# A nanobody against the C-terminal domain of an ATP synthase alpha subunit

A valine near the end of a target helix sits at the center of this site, with a hydrophobic face on one side and a loop on the other. The target is an ATP synthase alpha subunit C-terminal domain-containing protein from leotiomyceta, and the binder is a 117-residue nanobody. All structures and binding effects here are inferred by computation, not observed.

Target sequence: MAVSDMVPLIFAGVNGLLDTIPVNKILSWEADLLAHLKSSHPEIQQTIEKEGQVSKETEAKLKETIVAFNKSFSA

Starting nanobody: QVQLQESGGGLVQPGGSLRLSCAASGSISSIFAMGWYRQAPGKQRELVAAISSSGIALYADSVKGRFTISRDNAKNTVYLQMNSLKPEDTAVYYCTAYVREYNKTYWGQGTQVTVSS

Predicted complex (target, then binder):
Amino acid sequence: MAVSDMVPLIFAGVNGLLDTIPVNKILSWEADLLAHLKSSHPEIQQTIEKEGQVSKETEAKLKETIVAFNKSFSA
Amino acid sequence: QVQLQESGGGLVQPGGSLRLSCAASGSISSIFAMGWYRQAPGKQRELVAAISSSGIALYADSVKGRFTISRDNAKNTVYLQMNSLKPEDTAVYYCTAYVREYNKTYWGQGTQVTVSS
Repeated sequence: MAVSDMVPLIFAGVNGLLDTIPVNKILSWEADLLAHLKSSHPEIQQTIEKEGQVSKETEAKLKETIVAFNKSFSA
Repeated sequence: QVQLQESGGGLVQPGGSLRLSCAASGSISSIFAMGWYRQAPGKQRELVAAISSSGIALYADSVKGRFTISRDNAKNTVYLQMNSLKPEDTAVYYCTAYVREYNKTYWGQGTQVTVSS
């Protein structure tokens, strides 16, 4: 698993952004989020790969993207 | 039923170093990610560093190059080596762990780090 794939998952977990996702759907959530990032927000993953860190700007965008994605995923 | 216990905080002069430890115990088979947040008085809690079970690390830009996160998977323990400490690093440092089996994020009680001359 690439760094640009793993970092969003680590971020979501340690920030508690998964509290609304059922345990039995976590693996599908992970797959769907990564697909969503690659199709709709590739700049987030590209920045992570290029810089090897997560700036405050990238953190904010990643959090916003995950929160929005979770609303559609849970619905 | 996961408990996190931090240690290693204290008072240090600017430019100094500290090493924080956090051990997880309880009903767990593995922890997907462990990390550290900090909260200074009057400020919101902010991410410092996190690390996956495979060793992939994430750092805030304010600490990259000065702090190193590591973990011992056999002991379910995460470490934060803090070098070149600055007064703005003064905060309560909280250990965090995400356990995928429970889809739950656990937090420690915090350890104080004070950087002052």

Numbering is sequential along each chain, with no antibody scheme applied. Every change is to the binder and is made on the running best, initially the starting design.

## 1. Tyr98 to Ile and Thr105 to Ile

Changing Tyr98 and Thr105, both in CDR3, to Ile is predicted to impair binding. In the running best, Tyr98 lies against target Gly13 and Leu18, while Thr105 touches target Val14 and hydrogen-bonds to the Gly13 backbone. The variant has no reliable pose, so losing the ring or the threonine hydroxyl could each be responsible.

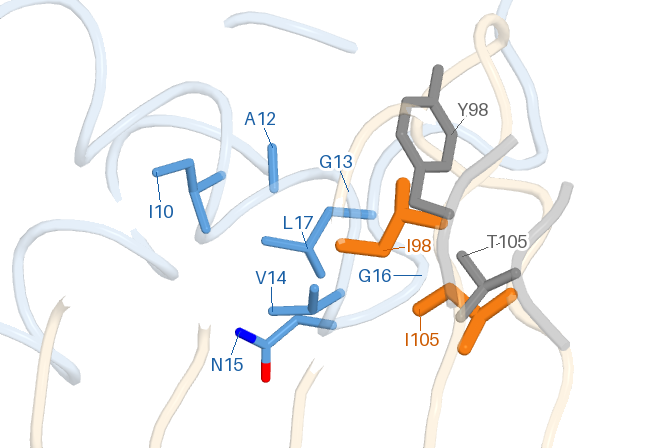
Tyr98 to Ile and Thr105 to Ile, overlaid on the earlier pose near target Gly13 and Val14, with old side chains gray, new ones orange and target residues blue. Here and below, any dashes link polar atoms that lie close in one sampled model; the text follows the consensus of the predictions, so the two can differ.

## 2. Ser54 to Gln and Thr105 to Ile

With Ser54 changed to Gln and Thr105 to Ile, the predicted effect is negative. Ser54, in CDR2, only grazes target Met6, and the variant cannot be placed with confidence. Suspicion falls on the recurring Ile105, whose side chain cannot hydrogen-bond, though Gln54 is not cleared.

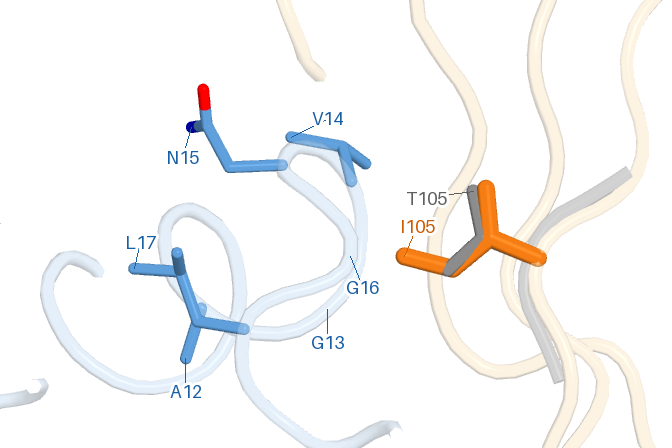
Thr105 to Ile, overlaid on the earlier pose beside target Gly13 and Val14.

## 3. Asn103 to Phe and Thr105 to His

The calculation disfavors changing Asn103 to Phe and Thr105 to His. Asn103, in CDR3, hydrogen-bonds to the backbone of target Leu18 and Ile21, which a phenyl ring cannot do. Histidine is polar but probably cannot mimic the short reach of threonine. No dependable pose emerges to separate these effects.

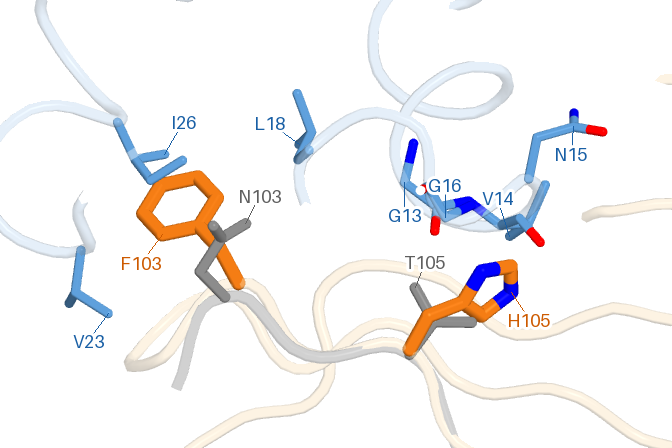
Asn103 to Phe and Thr105 to His, overlaid on the earlier pose near target Gly13, Leu18 and Ile26.

## 4. Phe32 to Trp and Thr105 to Tyr

Phe32 to Trp with Thr105 to Tyr is inferior by the score. Phe32, in CDR1, rests on target Met6, Leu9 and Ile10. Both replacements are bulkier, and tyrosine holds its hydroxyl much farther out than threonine does. Crowding is plausible, but the pose is too uncertain to show it.

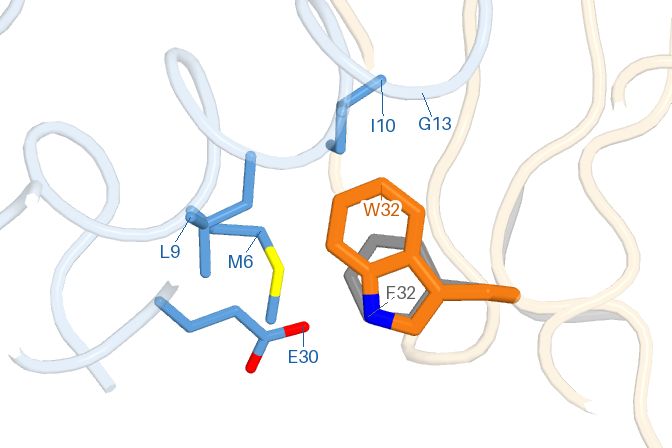
Phe32 to Trp, overlaid on the earlier pose beside target Met6, Leu9 and Ile10.

## 5. Ile28 to Val and Asn103 to Thr

Changing Ile28 to Val and Asn103 to Thr is predicted to improve binding. Position 28, in CDR1, has no consistent target contact either way. Thr103 gives up the contacts with target Leu18, keeps those with the Ile21 backbone and Ile26, and adds packing on Val23. Elsewhere, binder Ser52 loses touch with target Met6.

Threonine's hydroxyl and methyl may suit a spot where backbone lies beside hydrophobic side chains, although neither change is tested alone. Both are carried forward.

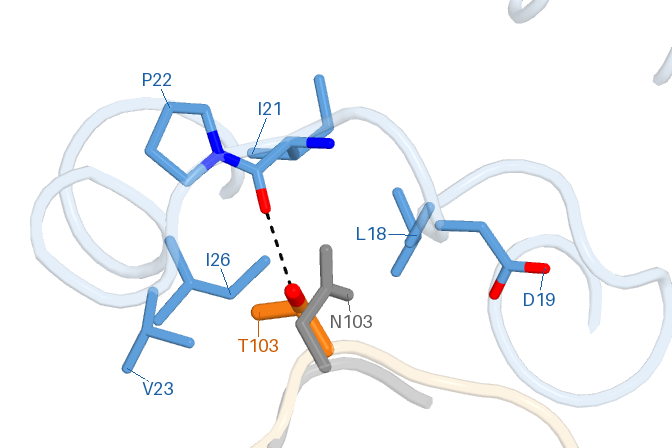
Asn103 to Thr among target Leu18, Ile21, Val23 and Ile26.

## 6. Leu58 to Phe and Glu101 to Ser

Leu58 to Phe with Glu101 to Ser is favored by the calculation. In CDR2, Leu58 contacts target Val7 and Ile10; the ring keeps both and extends to Phe11 and Val54. Binder Leu47 also gains target Val54, while binder Phe32 loses target Leu9.

Position 101, in CDR3, only brushes target Val23 before and after. Fuller coverage of the hydrophobic patch is therefore the likelier explanation, though removing a charge could contribute. This variant becomes the running best.

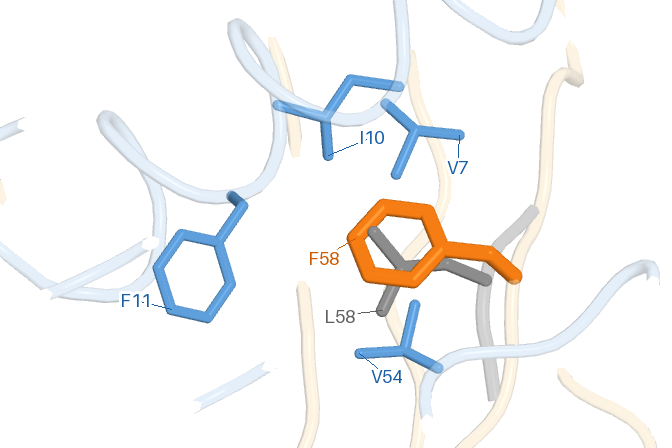
Leu58 to Phe against target Val7, Ile10, Phe11 and Val54.

## 7. Ile56 to Phe

Changing Ile56 to Phe, on its own, is predicted to be advantageous. This CDR2 residue already meets target Met6 and Ile10, and the ring adds Val3 and Val7, spanning successive helical turns. Binder Asp61 gains packing on target Val54, while binder Phe32 and Thr96 lose theirs on target Met6 and Val14, respectively. A broad nonpolar side chain appears to suit this face, and Phe56 is carried forward.

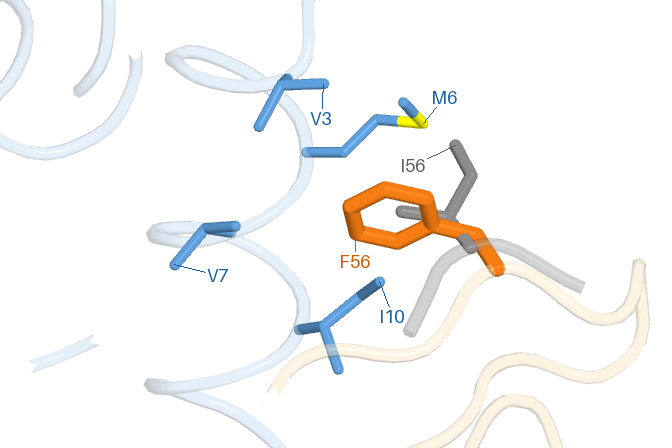
Ile56 to Phe against target Val3, Met6, Val7 and Ile10.

## 8. Tyr98 to Asp and Thr105 to Glu

Tyr98 to Asp with Thr105 to Glu is predicted to be highly damaging. In the running best, Tyr98 covers target Gly13, Val14 and Leu18. Thr105 retains its Gly13 hydrogen bond, packs against target Val14 and Gly16, and bonds through its backbone to target Asp19. The variant has no trustworthy pose, perhaps because carboxylates are poor partners for nonpolar groups and backbone carbonyls.

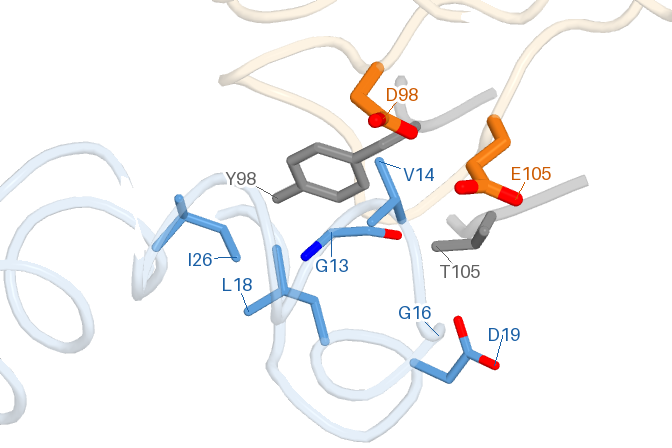
Thr105 to Glu and Tyr98 to Asp near target Gly13, Val14, Leu18 and Asp19.

## 9. Phe56 to Val and Phe58 to Leu

Changing Phe56 to Val and Phe58 to Leu has a strongly negative predicted effect. Val56 no longer reaches target Val7, Leu58 misses target Phe11, and binder Leu47 loses target Val54. New contacts from binder Phe32 to target Leu9 and Ile10 do not compensate. Both replacements remain hydrophobic, which suggests that size and shape matter too.

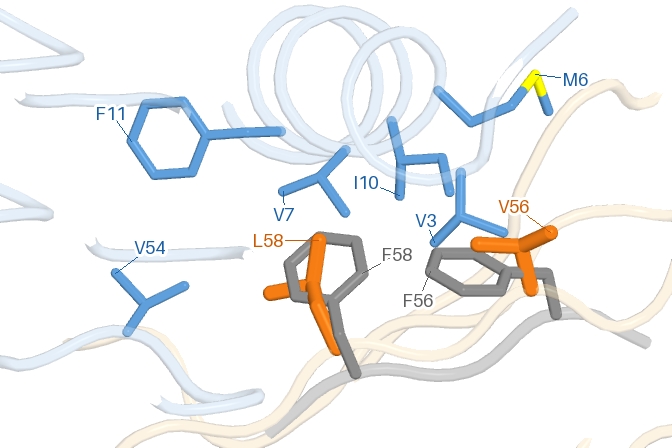
Phe58 to Leu and Phe56 to Val beside target Val3, Val7, Ile10 and Phe11.

## 10. Thr105 to Val

Thr105 to Val alone is predicted to impair binding severely. Valine has almost the same shape, but a methyl replaces the hydroxyl that bonds to the target Gly13 backbone, and no convincing pose remains. This is the clearest evidence that the hydroxyl matters, and its loss could explain the earlier outcomes with Ile, His, Tyr and Glu here.

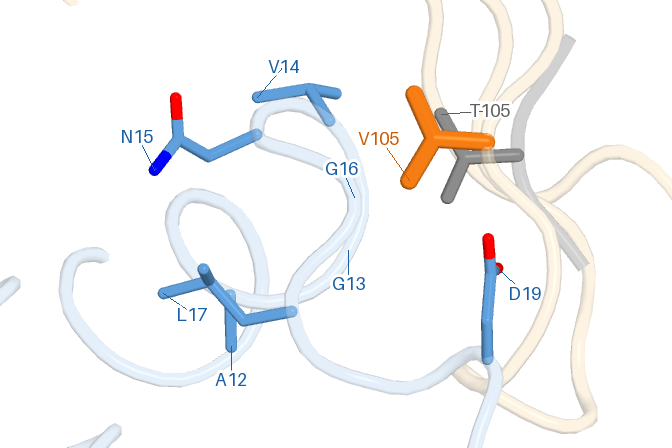
Thr105 to Val, overlaid on the earlier pose near target Gly13, Val14, Gly16 and Asp19.

## 11. Gly35 to His and Tyr59 to Asn

Gly35 to His with Tyr59 to Asn is far inferior by the score. Gly35, in CDR1, just brushes target Val14 and may leave no room for a ring. Tyr59, in CDR2, forms a backbone-to-backbone hydrogen bond with target Val54, which Asn could in principle keep. With the variant's pose unresolved, the cause stays open.

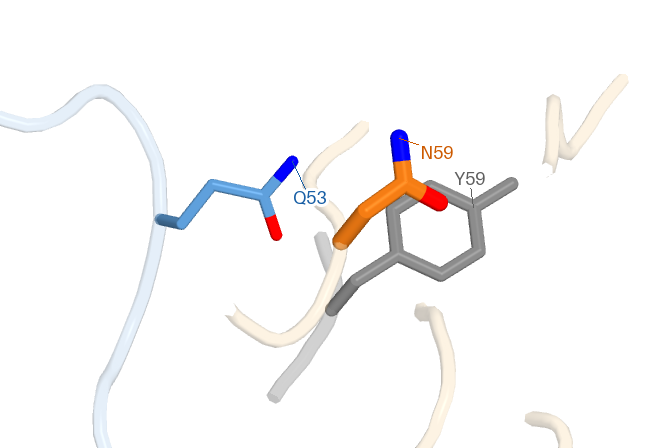
Tyr59 to Asn beside target Gln53.

## 12. Ser52 to Tyr and Thr105 to Val

The calculation strongly disfavors Ser52 to Tyr combined with Thr105 to Val. Ser52, in CDR2, sits against target Ile10, and the variant has no reliable placement. Val105 alone has a similar predicted effect, so little can be concluded about Tyr52.

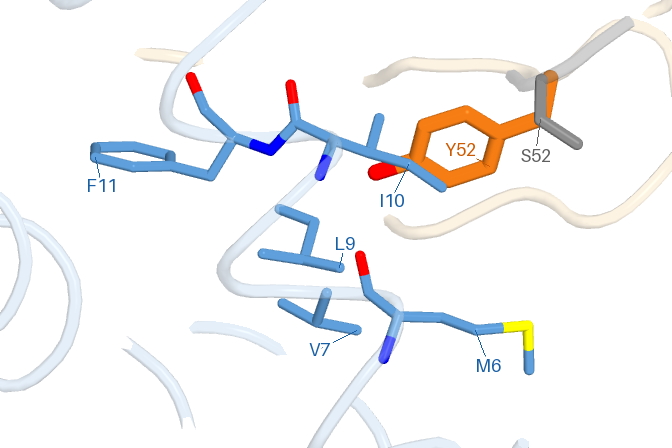
Ser52 to Tyr, overlaid on the earlier pose near target Met6, Val7 and Ile10.

## 13. Ala57 to Thr and Phe58 to Leu

Changing Ala57 to Thr and Phe58 to Leu is predicted to be very damaging. Position 57, in CDR2, makes no sustained target contact in either form. Leu58 keeps target Val7 and Val54 but loses Ile10 and Phe11, and binder Leu47 again loses target Val54. The missing ring is the likelier cause, though an indirect effect of Thr57 is possible.

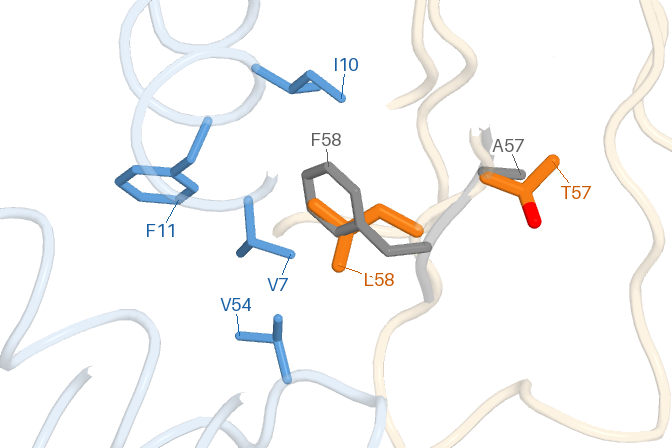
Phe58 to Leu and Ala57 to Thr near target Val7, Ile10, Phe11 and Val54.

## 14. Ala33 to Ile and Thr96 to Asn

For Ala33 to Ile with Thr96 to Asn, the predicted effect is sharply negative. Ala33, in CDR1, lightly touches target Ile10 and Val14, while Thr96, in CDR3, hydrogen-bonds to the Val14 backbone. Added bulk or altered hydrogen-bond geometry could be responsible, but no dependable pose distinguishes them.

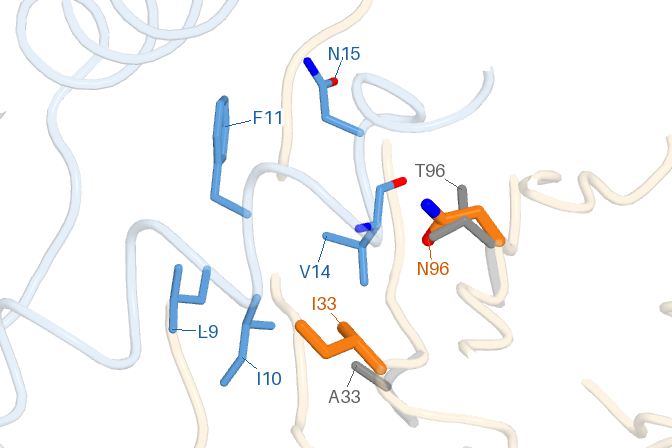
Ala33 to Ile and Thr96 to Asn, overlaid on the earlier pose near target Ile10 and Val14.

## 15. Phe58 to Ile and Arg100 to Val

Phe58 to Ile with Arg100 to Val is heavily disfavored by the calculation. Ile58 keeps target Val7 and Ile10 but loses Phe11 and Val54, and binder Asp61 also loses its Val54 packing. In CDR3, Arg100 lies along target Ile26 and forms a salt bridge with Glu30, whereas Val100 only skims target Val23. Either loss could account for the outcome.

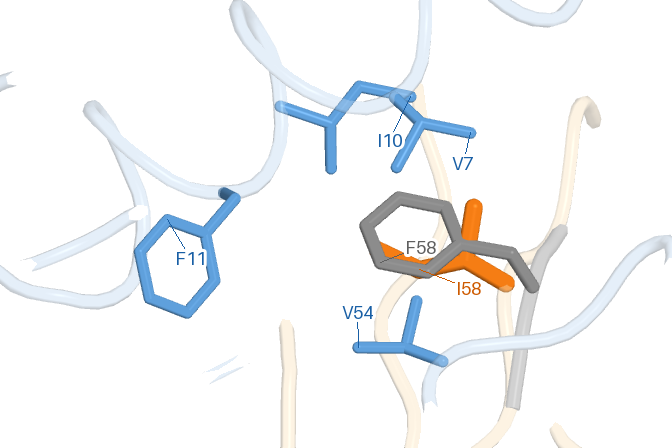
Phe58 to Ile beside target Val7, Ile10, Phe11 and Val54.

## 16. Gly35 to Asp and Thr96 to Leu

Changing Gly35 to Asp and Thr96 to Leu is predicted to impair binding greatly. Asp35 would bring a charge close to nonpolar target Val14, and the Leu96 side chain cannot hydrogen-bond to that residue's backbone. Both explanations are tentative, since the variant's pose is uncertain.

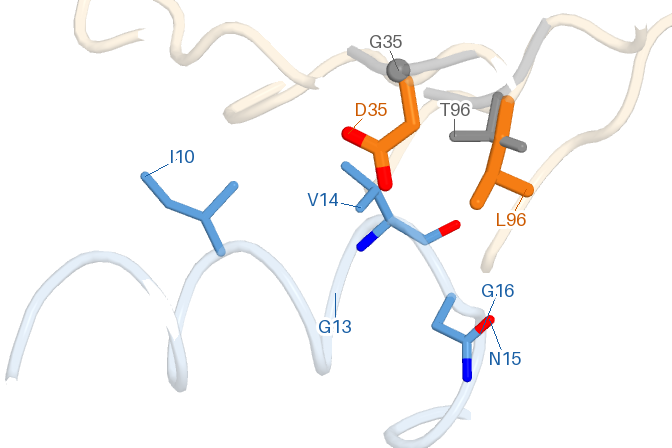
Thr96 to Leu and Gly35 to Asp, overlaid on the earlier pose near target Gly13, Val14 and Asn15.

## What the predictions favor

The best design overall is variant 7, which carries Val28, Phe56, Phe58, Ser101 and Thr103. It is far superior to the start by the score, and its interface is predicted with confidence.

Final nanobody: QVQLQESGGGLVQPGGSLRLSCAASGSVSSIFAMGWYRQAPGKQRELVAAISSSGFAFYADSVKGRFTISRDNAKNTVYLQMNSLKPEDTAVYYCTAYVRSYTKTYWGQGTQVTVSS

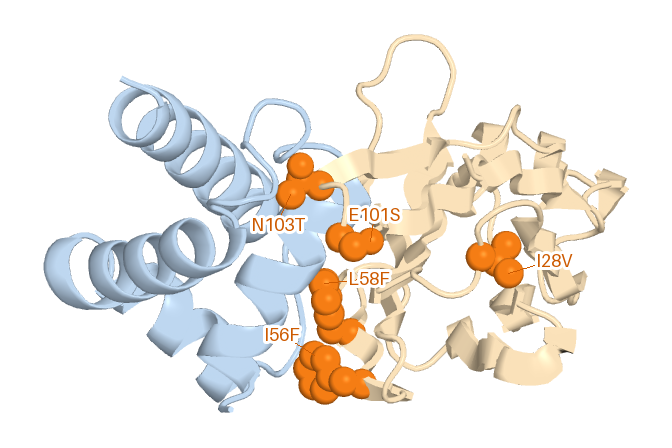
The whole final complex, with the target pale blue, the binder pale orange and side chains that differ from the start as orange spheres.

The predictions favor broad aromatic side chains on the target's hydrophobic face: binder Phe56 over target Val3, Met6, Val7 and Ile10, and binder Phe58 reaching target Phe11 and Val54. Phe56 is supported by an isolated change, and Phe58 by consistent results across paired ones.

Along the target backbone, they favor short hydroxyl side chains, most clearly binder Thr105 at target Gly13. Binder Thr96 at target Val14 and Thr103 at target Ile21 fit the same pattern on weaker evidence. Binder Tyr98 over target Leu18 and Arg100 at target Glu30 are worth retaining, though neither is tested alone. The modelled framework contacts, including binder Tyr37 with target Asn15 and binder Glu46 with target Lys56, remain untested.

The calculations argue against replacing Thr105 or shrinking the rings at binder positions 56 and 58. More tentatively, they discourage bulk at binder positions 33 and 35 and negative charge near target Val14.